# Editing a minibinder against the endoribonuclease YbeY

The surface that this binder covered on YbeY from Aphanocapsa feldmannii combined a helix, neighboring strands with an acidic patch, and a proline-rich loop with exposed hydrophobic side chains. The binder was a helical protein of 89 residues. All structures and binding effects described here were predicted by computer, and none was measured in an experiment.

Target sequence: MELAFCLQVAPTAPLSLPWSEAQLQKLLQLWLRSLQQHLPDARRRRNYAVSLRVVGDADIAALNREWRQRSGATDVLAFAALDDPMPWPAELAREPLDLGDMVISLETAARQARQQGWGLDQEFAWLLAHGLLHLLGWDHPDEEALGEMLSHQQGLLEMAGVVHRDEPGKVWAPEQLPLEQSCPDGHGAS

Starting binder sequence: MRRIREFLWELRARYGISIRFYYFLKRLLRSISRLSADEVFQLMAAFHRRYGPSRRDWRIMARVVARYARRYYDRDDVRELRRRLDELA

Modelled complex:
């Protein structure tokens, strides 16, 4: 399985990314391979496309208002191409399957990392996993659906070996994932 | 590829086109080589009916679509596509 990944960092994003583009590529590809077995046959492909834009609070607040008619900043927005209501010809659903775009506020991620007591790298990975699940069609309209989505999300973080900030001396390396990891259970849905 | 995404995001930043237009145009332009000019028009018309874009935004969309269509359609088809799109403005 191959992933066409596009990363764009807005000039207005005030913080450095905790992951390189290559690291994010490998992480998303690892997660898609794991999640693929849970997708309907129509959504299983050998090739996917995903885009990520990293922004600040002002930019994501504008998108949140425009897209969801809600005020204020948020942590992640997912623009799922699979949910597009336009009458696209069916033959366009060939390889690569475009899953759509994610937008993450790095400022909100930093605040949430402090609130959760872990590193910005861990919070960013959490938000990225959450956004990916939304692009693939997971949602949380009720407690049962939320529980299922969070269970998948926890599994993705464990596979990534996301390291707790308060465990000194541990470093996450996407090319060589740790065999055992601890993850905080306190993340809410966005 | 990345050129379309970057171009459209810059267009949105410069001219304030809606995020809904951005995602529609992204998918349309990435697929344009596999669509006929009439299919492009029908998709654009469906978008126009569903979302009611401003005249300014619509003219930007139509110009962008016509520019990309020149790579794949003959001159008469591009001219007719542009004419039909302008009538919706």
């Amino acid at each position: 399985m191959e992933l066409a990944f596009c990363l764009q960092v807005a000039p207005t994003a005030p913080l450095s990314l905790p992951w390189s583009e290559a690291q994010l590529q490998k992480l998303l590809q690892l997660w898609l391979r794991s999640l693929q077995q849970h997708l309907p046959d129509a959504r299983r492909r050998r090739n996917y496309a995903v885009s990520l834009r990293v922004v600040g609070d002002a930019d994501i607040a504008a998108l949140n208002r425009e897209w969801r008619q809600r005020s204020g900043a948020t942590d992640v927005l997912a623009f799922a191409a699979l949910d597009d209501p336009m009458p696209w010809p069916a033959e366009l659903a060939r390889e690569p399957l475009d899953l759509g775009d994610m937008v993450i506020s790095l400022e909100t991620a930093a605040r949430q990392a402090r609130q959760q007591g872990w590193g910005l790298d861990q919070e960013f990975a959490w938000l990225l996993a959450h956004g990916l699940l939304h692009l693939l069609g997971w949602d949380h309209p009720d407690e049962e659906a939320l529980g299922e989505m969070l269970s998948h999300q926890q599994g993705l973080l464990e596979m990534a070996g996301v390291v707790h900030r308060d465990e000194p001396g541990k470093v996450w390396a996407p090319e060589q994932l740790p065999l055992e990891q601890s993850c905080p259970d306190g993340h809410g849905a966005s | 590829m990345r050129r379309i995404r970057e171009f459209l995001w810059e267009l949105r930043a410069r001219y304030g086109i809606s995020i809904r237009f951005y995602y529609f145009l992204k998918r349309l332009l990435r697929s344009i080589s596999r669509l006929s000019a009439d299919e492009v028009f029908q998709l654009m018309a469906a978008f126009h009916r569903r979302y009611g874009p401003s005249r300014r935004d619509w003219r930007i969309m139509a110009r962008v679509v016509a520019r990309y269509a020149r790579r794949y359609y003959d001159r008469d088809d591009v001219r007719e596509l542009r004419r039909r799109l302008d009538e919706l403005a």

At the start, the binder's first helix lay against target C6, S51, R53, L63 and E66. Its second helix ran from target W67 and F79, past D98 and D101, to W88 and L92, and its third covered the target loop from P85 to W88. Each mutant was built on the best design so far and compared with it. Edited positions always belong to the binder.

## 1. Position 19

For I to N at position 19, the predicted binding outlook was neutral. In the second helix, I19 had packed against target L63, E66, W67 and F79. The smaller, polar asparagine instead hydrogen-bonded to the backbone of target A80. The pose shifted, and binder R12 lost its salt bridge to target E66 but settled against W67 and F79, so gains may have offset losses. The edit was not kept.

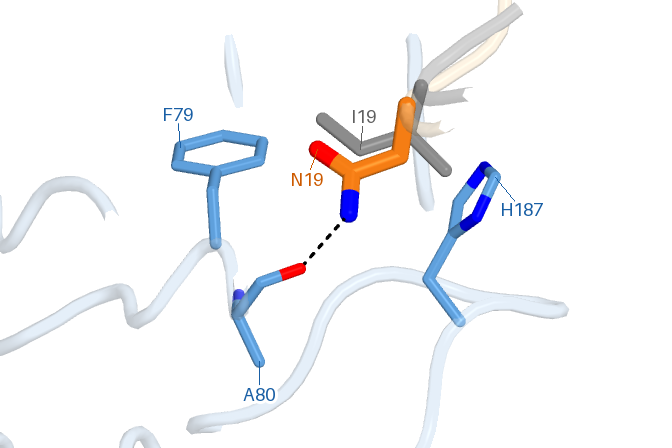
I to N at position 19 near target F79, A80 and H187, with the old binder laid onto the new pose (old side chain gray, new one orange, target residues blue). Only one of the repeated predictions is pictured each time, with dashes for its possible hydrogen bonds; some don't hold up in repeat predictions, and the text doesn't count them.

## 2. Position 31

S to T at position 31 was worth a look, because it left predicted binding about the same. Both residues rested on target L92 from the second helix, and threonine's extra methyl group found no new partner. Serine stayed.

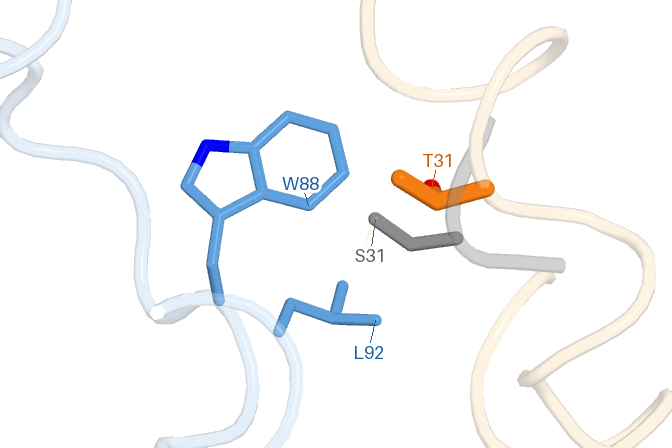
S to T at position 31, with target W88 and L92.

## 3. Position 26

It seemed that K to R at position 26 was favorable to predicted binding. Both side chains formed salt bridges from the second helix to target D98 and D101. Arginine spreads its charge over a broad group with several hydrogen-bond donors, which may have suited two carboxylates better. Contacts also shifted along the first helix, where binder W9 and R12 picked up target W67. This mutant became the best design so far.

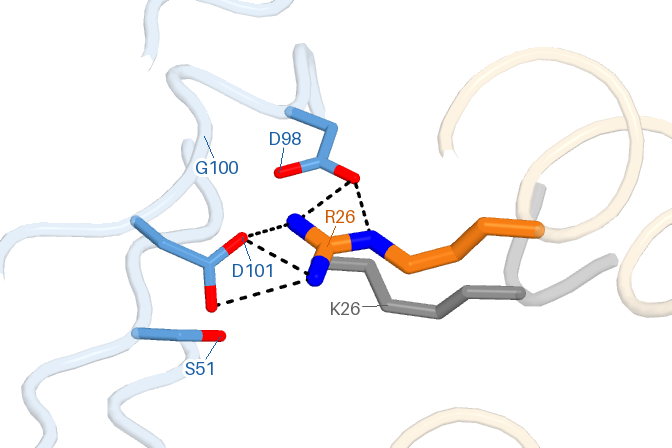
K to R at position 26, with target S51, D98, G100 and D101.

## 4. Positions 5 and 12

With R to T at position 5 and R to W at position 12, the computed outlook for binding was negative. In the first helix, R5 had hydrogen-bonded to target S51 and paired with D98, whereas the short threonine only grazed the surface. W12 kept the packing on target L63 and W67 and added F79, but could not replace the salt bridge to E66. Losing two charge pairs probably outweighed the extra packing, and both edits were dropped.

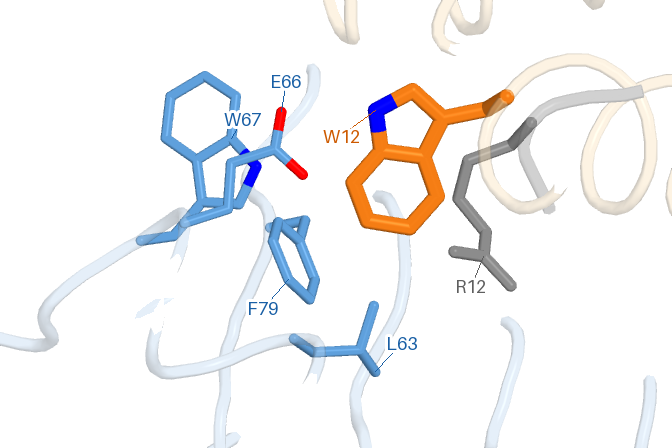
R to W at position 12, with target L63, E66, W67 and F79.

## 5. Positions 27 and 30

R to K at position 27 with R to Y at position 30 merited a look, because the pair hardly moved modelled binding. Lysine preserved the positive charge and the packing on target W88. One turn along the second helix, tyrosine exchanged a salt bridge with target D98 for packing on E95. That bridge appeared dispensable in this setting, but neither edit was adopted.

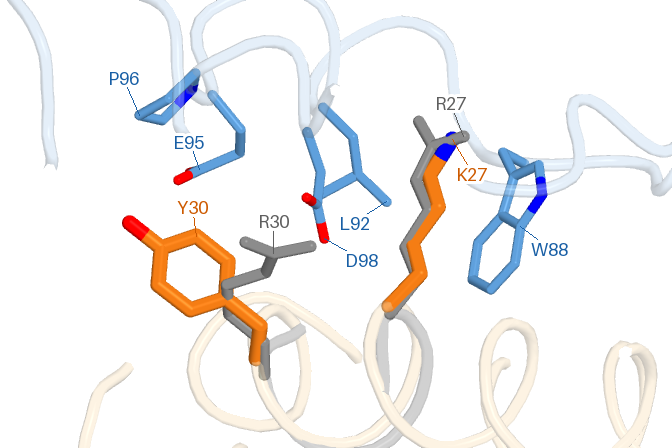
R to K at position 27 and R to Y at position 30, with target W88, L92, E95, P96 and D98.

## 6. Positions 35 and 43

Placed in the best design so far, L to Y at position 35 and L to F at position 43 appeared strongly unfavorable to predicted binding. L35, in a binder loop, had touched target P89, while L43, in the third helix, had packed on P87 and W88. The mutant could not be placed reliably on the target. Either larger ring may have crowded the target loop, and both leucines were retained.

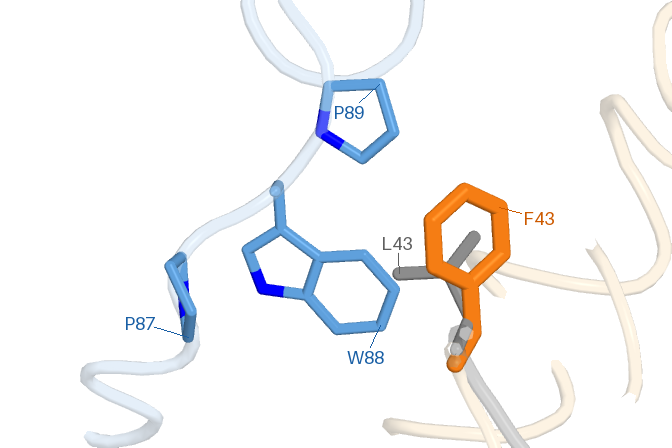
L to F at position 43, with target P87, W88 and P89.

## 7. Position 12

The predicted outlook for H in place of R at position 12 was negative. Histidine hydrogen-bonded to target W67 but gave up arginine's packing on L63 and W67 and its salt bridge to E66. Binder I17 and Y22 also lost contact with target W67. A shorter, mostly uncharged side chain seemed a poor match for this partly hydrophobic, partly acidic spot, so R12 remained.

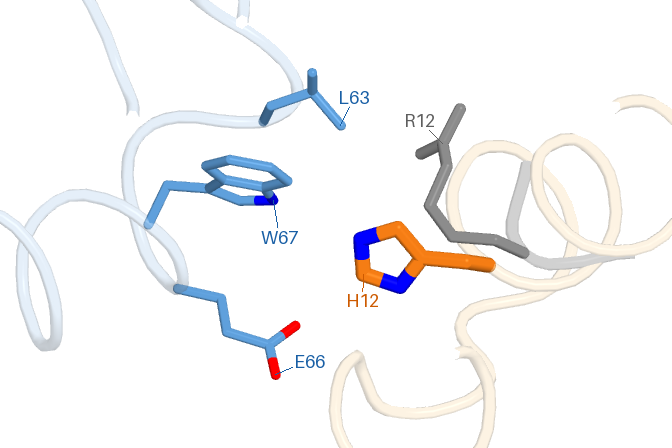
R to H at position 12, with target L63, E66 and W67.

## 8. Position 27

R to W at position 27 deserved attention, because it severely impaired computed binding. Arginine had lain against target W88, and with tryptophan no dependable binding arrangement emerged. A rigid double ring may have been unable to fit where a flexible, charged chain had. The edit was discarded.

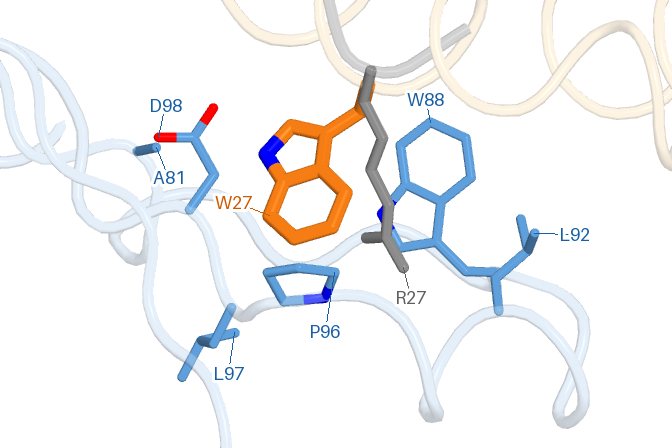
R to W at position 27, with target A81, W88, L92, P96, L97 and D98.

## 9. Positions 23 and 46

Together, Y to F at position 23 and A to F at position 46 seemed to favor binding in the prediction. Without tyrosine's hydroxyl, position 23 lost its hydrogen bonds to target F79 and D101, yet the ring packed against F79, A80, A81, G100 and D101. In the third helix, F46 reached target M86 as well as P87, which alanine had already touched. Broader nonpolar contact was a plausible cause, though neither edit was tested alone. Both were carried forward.

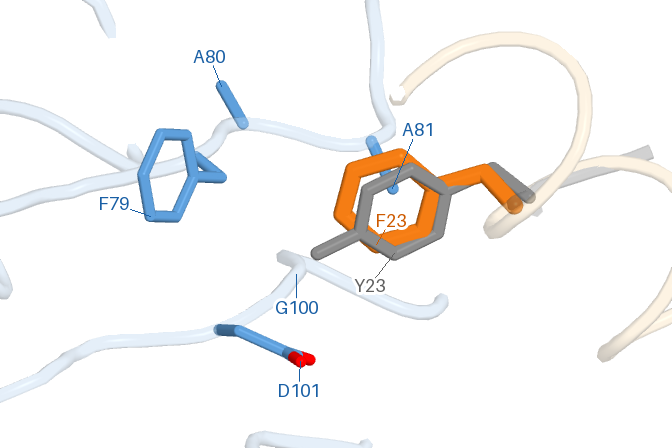
Y to F at position 23, with target F79, A80, A81, G100 and D101.

## 10. Positions 17 and 51

For I to R at position 17 and Y to Q at position 51, the expected effect on binding was negative. I17, in a binder loop, had made a backbone hydrogen bond to target W67, which arginine merely brushed. In the third helix, Y51 had lightly touched target D84, P85 and M86, and glutamine kept only D84. Binder R5 also let go of target S51. The loss could not be assigned to one edit, and neither was kept.

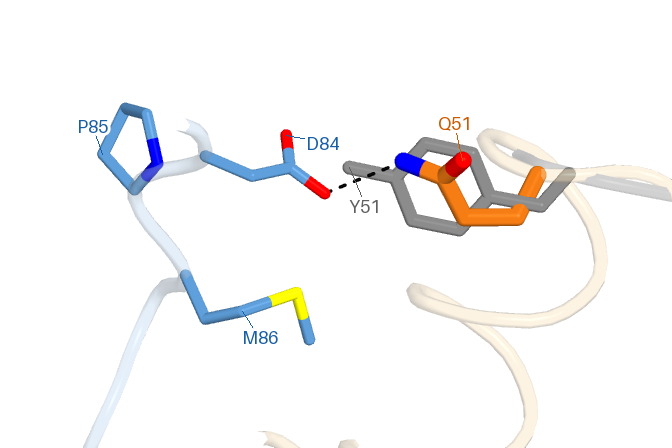
Y to Q at position 51, with target D84, P85 and M86.

## 11. Position 28

L to Q at position 28 was worth examining, because it sharply weakened predicted binding. L28 had packed from the second helix onto target W88, and the mutant had no trustworthy pose. A polar amide is costly to bury, which suggested that this contact needed a hydrophobic side chain. Leucine stayed.

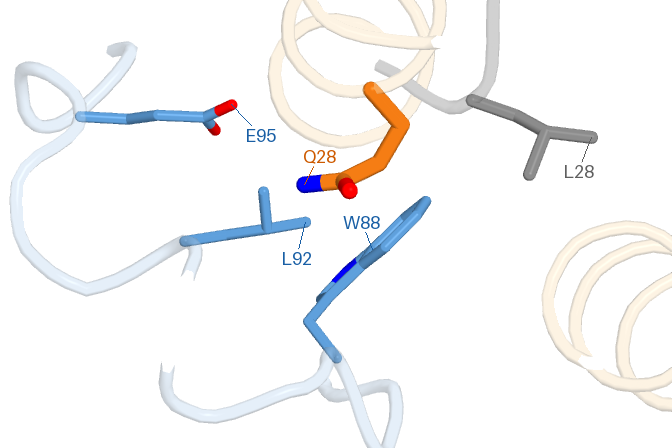
L to Q at position 28, with the mutant laid onto the earlier design's pose beside target W88, L92 and E95.

## 12. Position 27

It appeared that R to E at position 27 was unfavorable to modelled binding. R27 had by now paired with target E95 while packing on W88. Glutamate kept the packing and found a salt bridge to target R94, but placed a negative charge near D98. Repulsion there may have contributed, along with lost binder contacts at target L63 and W67. The edit was set aside.

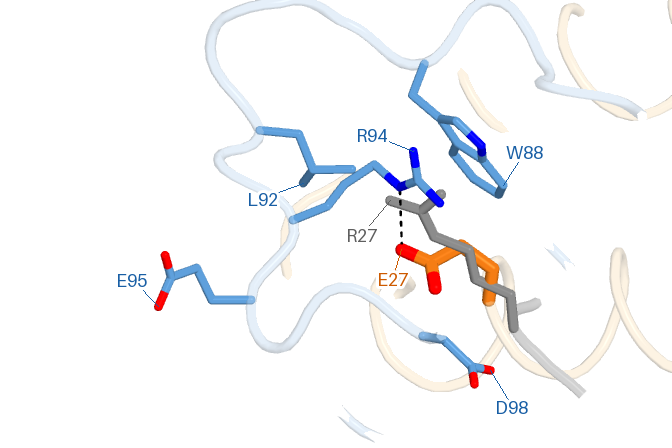
R to E at position 27, with target W88, L92, R94, E95 and D98.

## 13. Positions 6 and 43

E to K at position 6 with L to H at position 43 had a strongly negative predicted outlook. E6, in the first helix, had hydrogen-bonded to target Q8, and L43 had covered P87 and W88. The mutant found no convincing placement, and both edits were rejected. As in mutant 6, a ring at position 43 accompanied a large loss, but a second edit again left the cause uncertain.

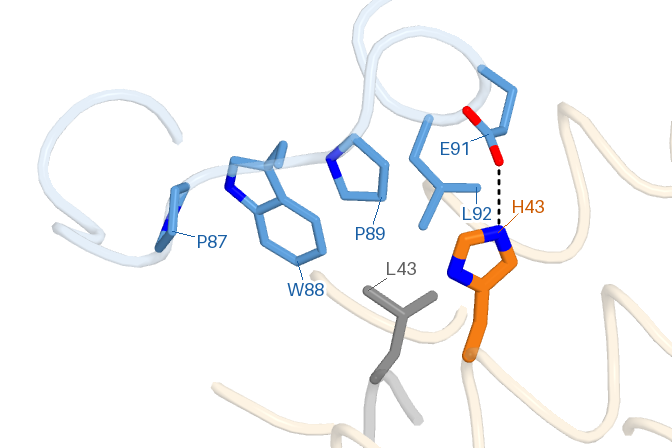
L to H at position 43, with target P87, W88, P89, E91 and L92.

## 14. Positions 27 and 30

R to I at position 27 with R to Y at position 30 warranted a look, because the pair greatly impaired predicted binding. Isoleucine still touched target W88, but tyrosine had no lasting partner, and the arginines' salt bridges to target E95 and D98 disappeared. Y30 had been tolerated beside K27 in mutant 5, which cast suspicion on isoleucine, although the surrounding design had since changed. Neither edit was retained.

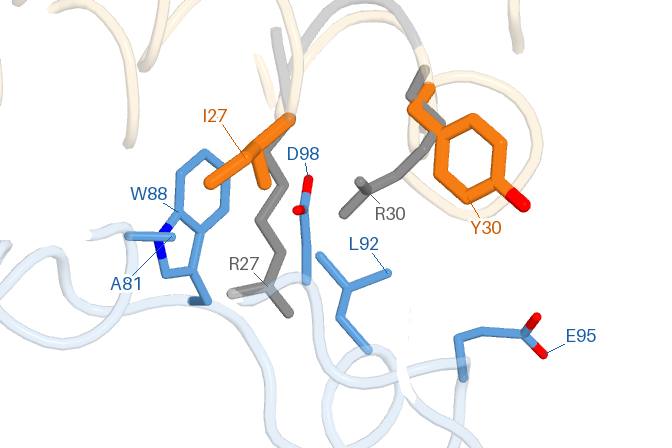
R to I at position 27 and R to Y at position 30, with target A81, W88, L92, E95 and D98.

## 15. Positions 12 and 28

In the best design so far, R to H at position 12 and L to A at position 28 seemed very unfavorable to computed binding. H12 kept target L63 but lost W67 and the bridge to E66. A28 still touched target W88, with much less side chain to offer. Histidine alone had cost less in an earlier design, so trimming the leucine probably added to the damage. Both edits were dropped.

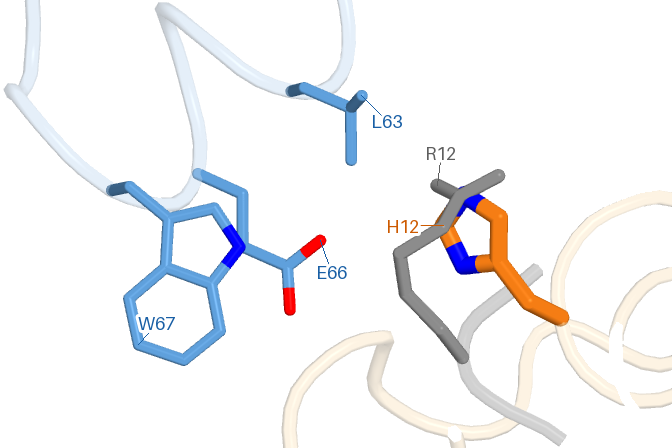
R to H at position 12, with target L63, E66 and W67.

## 16. Position 27

For R to L at position 27, the modelled binding outlook was strongly negative. Leucine packed on target W88 and D98 but lost the salt bridge to E95, putting a nonpolar group against a carboxylate. Since even glutamate had cost less, this site seemed to prefer a flexible chain with a charged tip, ideally positive. Arginine stayed.

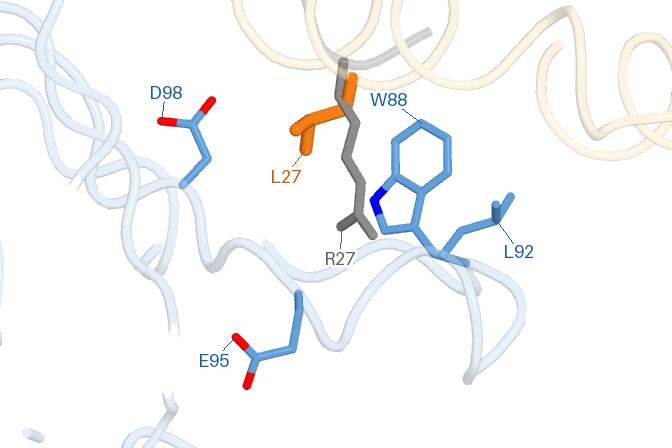
R to L at position 27, with target W88, L92, E95 and D98.

## 17. Positions 1 and 19

M to R at position 1 with I to L at position 19 was worth a look, because the pair improved predicted binding. Neither residue at the binder's N-terminus held a steady target contact. I19 had by then packed only on target W67 and F79, whereas leucine also reached L63 and E66 and made a backbone hydrogen bond to E66. Binder R27 regained an earlier salt bridge to target D84. The contacts pointed toward leucine, whose branch lies farther from the backbone, but its effect was not isolated. Both edits were carried forward.

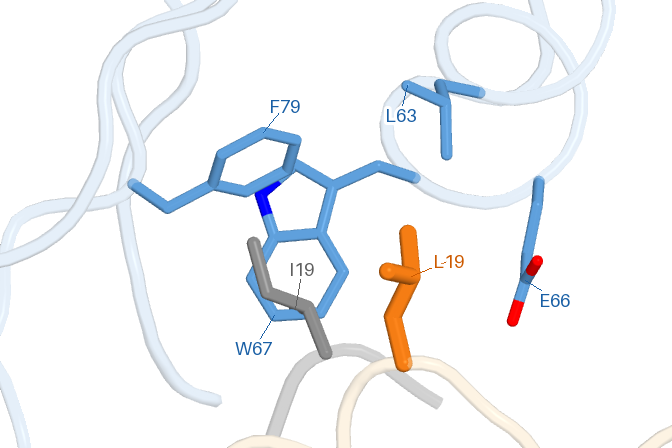
I to L at position 19, with target L63, E66, W67 and F79.

## 18. Positions 27 and 51

It seemed that R to K at position 27 and Y to H at position 51 were jointly unfavorable to predicted binding. Lysine stayed on target W88 but lost the bridge to D84. That aspartate instead paired with binder R20 and R50 and hydrogen-bonded to H51, where tyrosine had only skimmed the target. With so many new polar contacts, the loss had no clear explanation. Neither edit was kept.

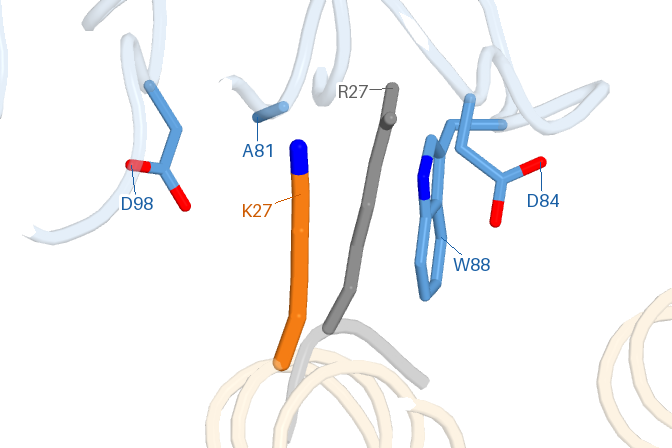
R to K at position 27, with target A81, D84, W88 and D98.

## The final design and what YbeY wants

The best design overall was mutant 17, which carried R1, L19, F23, R26 and F46. Its interface was modelled with confidence, and it was predicted to bind far better than the starting binder.

Final binder sequence: RRRIREFLWELRARYGISLRFYFFLRRLLRSISRLSADEVFQLMAFFHRRYGPSRRDWRIMARVVARYARRYYDRDDVRELRRRLDELA

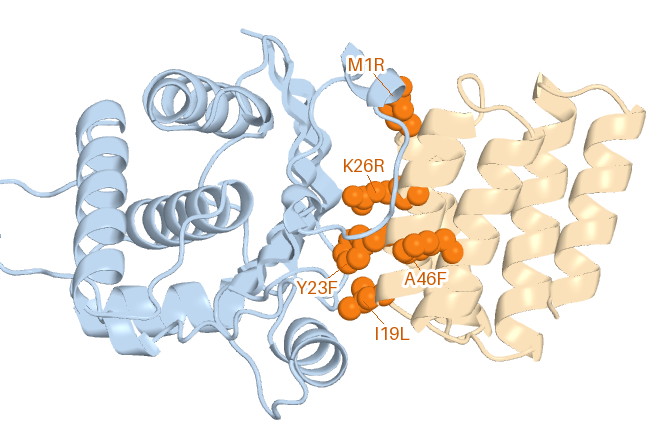
The whole final complex, with the target pale blue, the binder pale orange and the side chains that differ from the start as orange spheres.

The predictions favored hydrophobic cover on two target patches. Binder W9, L19 and F23 occupied the region around target L63, W67 and F79, although position 19 also tolerated asparagine in a shifted pose. Binder F24, L28, L35, L43, F46 and F47 enclosed the target loop from M86 to P89. Leucine at position 28 had the most direct support, while the evidence at positions 19, 23, 35, 43 and 46 rested on paired edits.

Beside these patches, the predictions favored long, positive side chains on the binder: R12 at target E66, R26 at D98 and D101, and R27 across W88 within reach of D84 or E95. Binder positions 30 and 31 appeared more forgiving. The computed results argued against hydrophobic or acidic residues at position 27, histidine at 12 and a polar residue at 28, and less directly against shrinking position 28 or placing a ring at 43.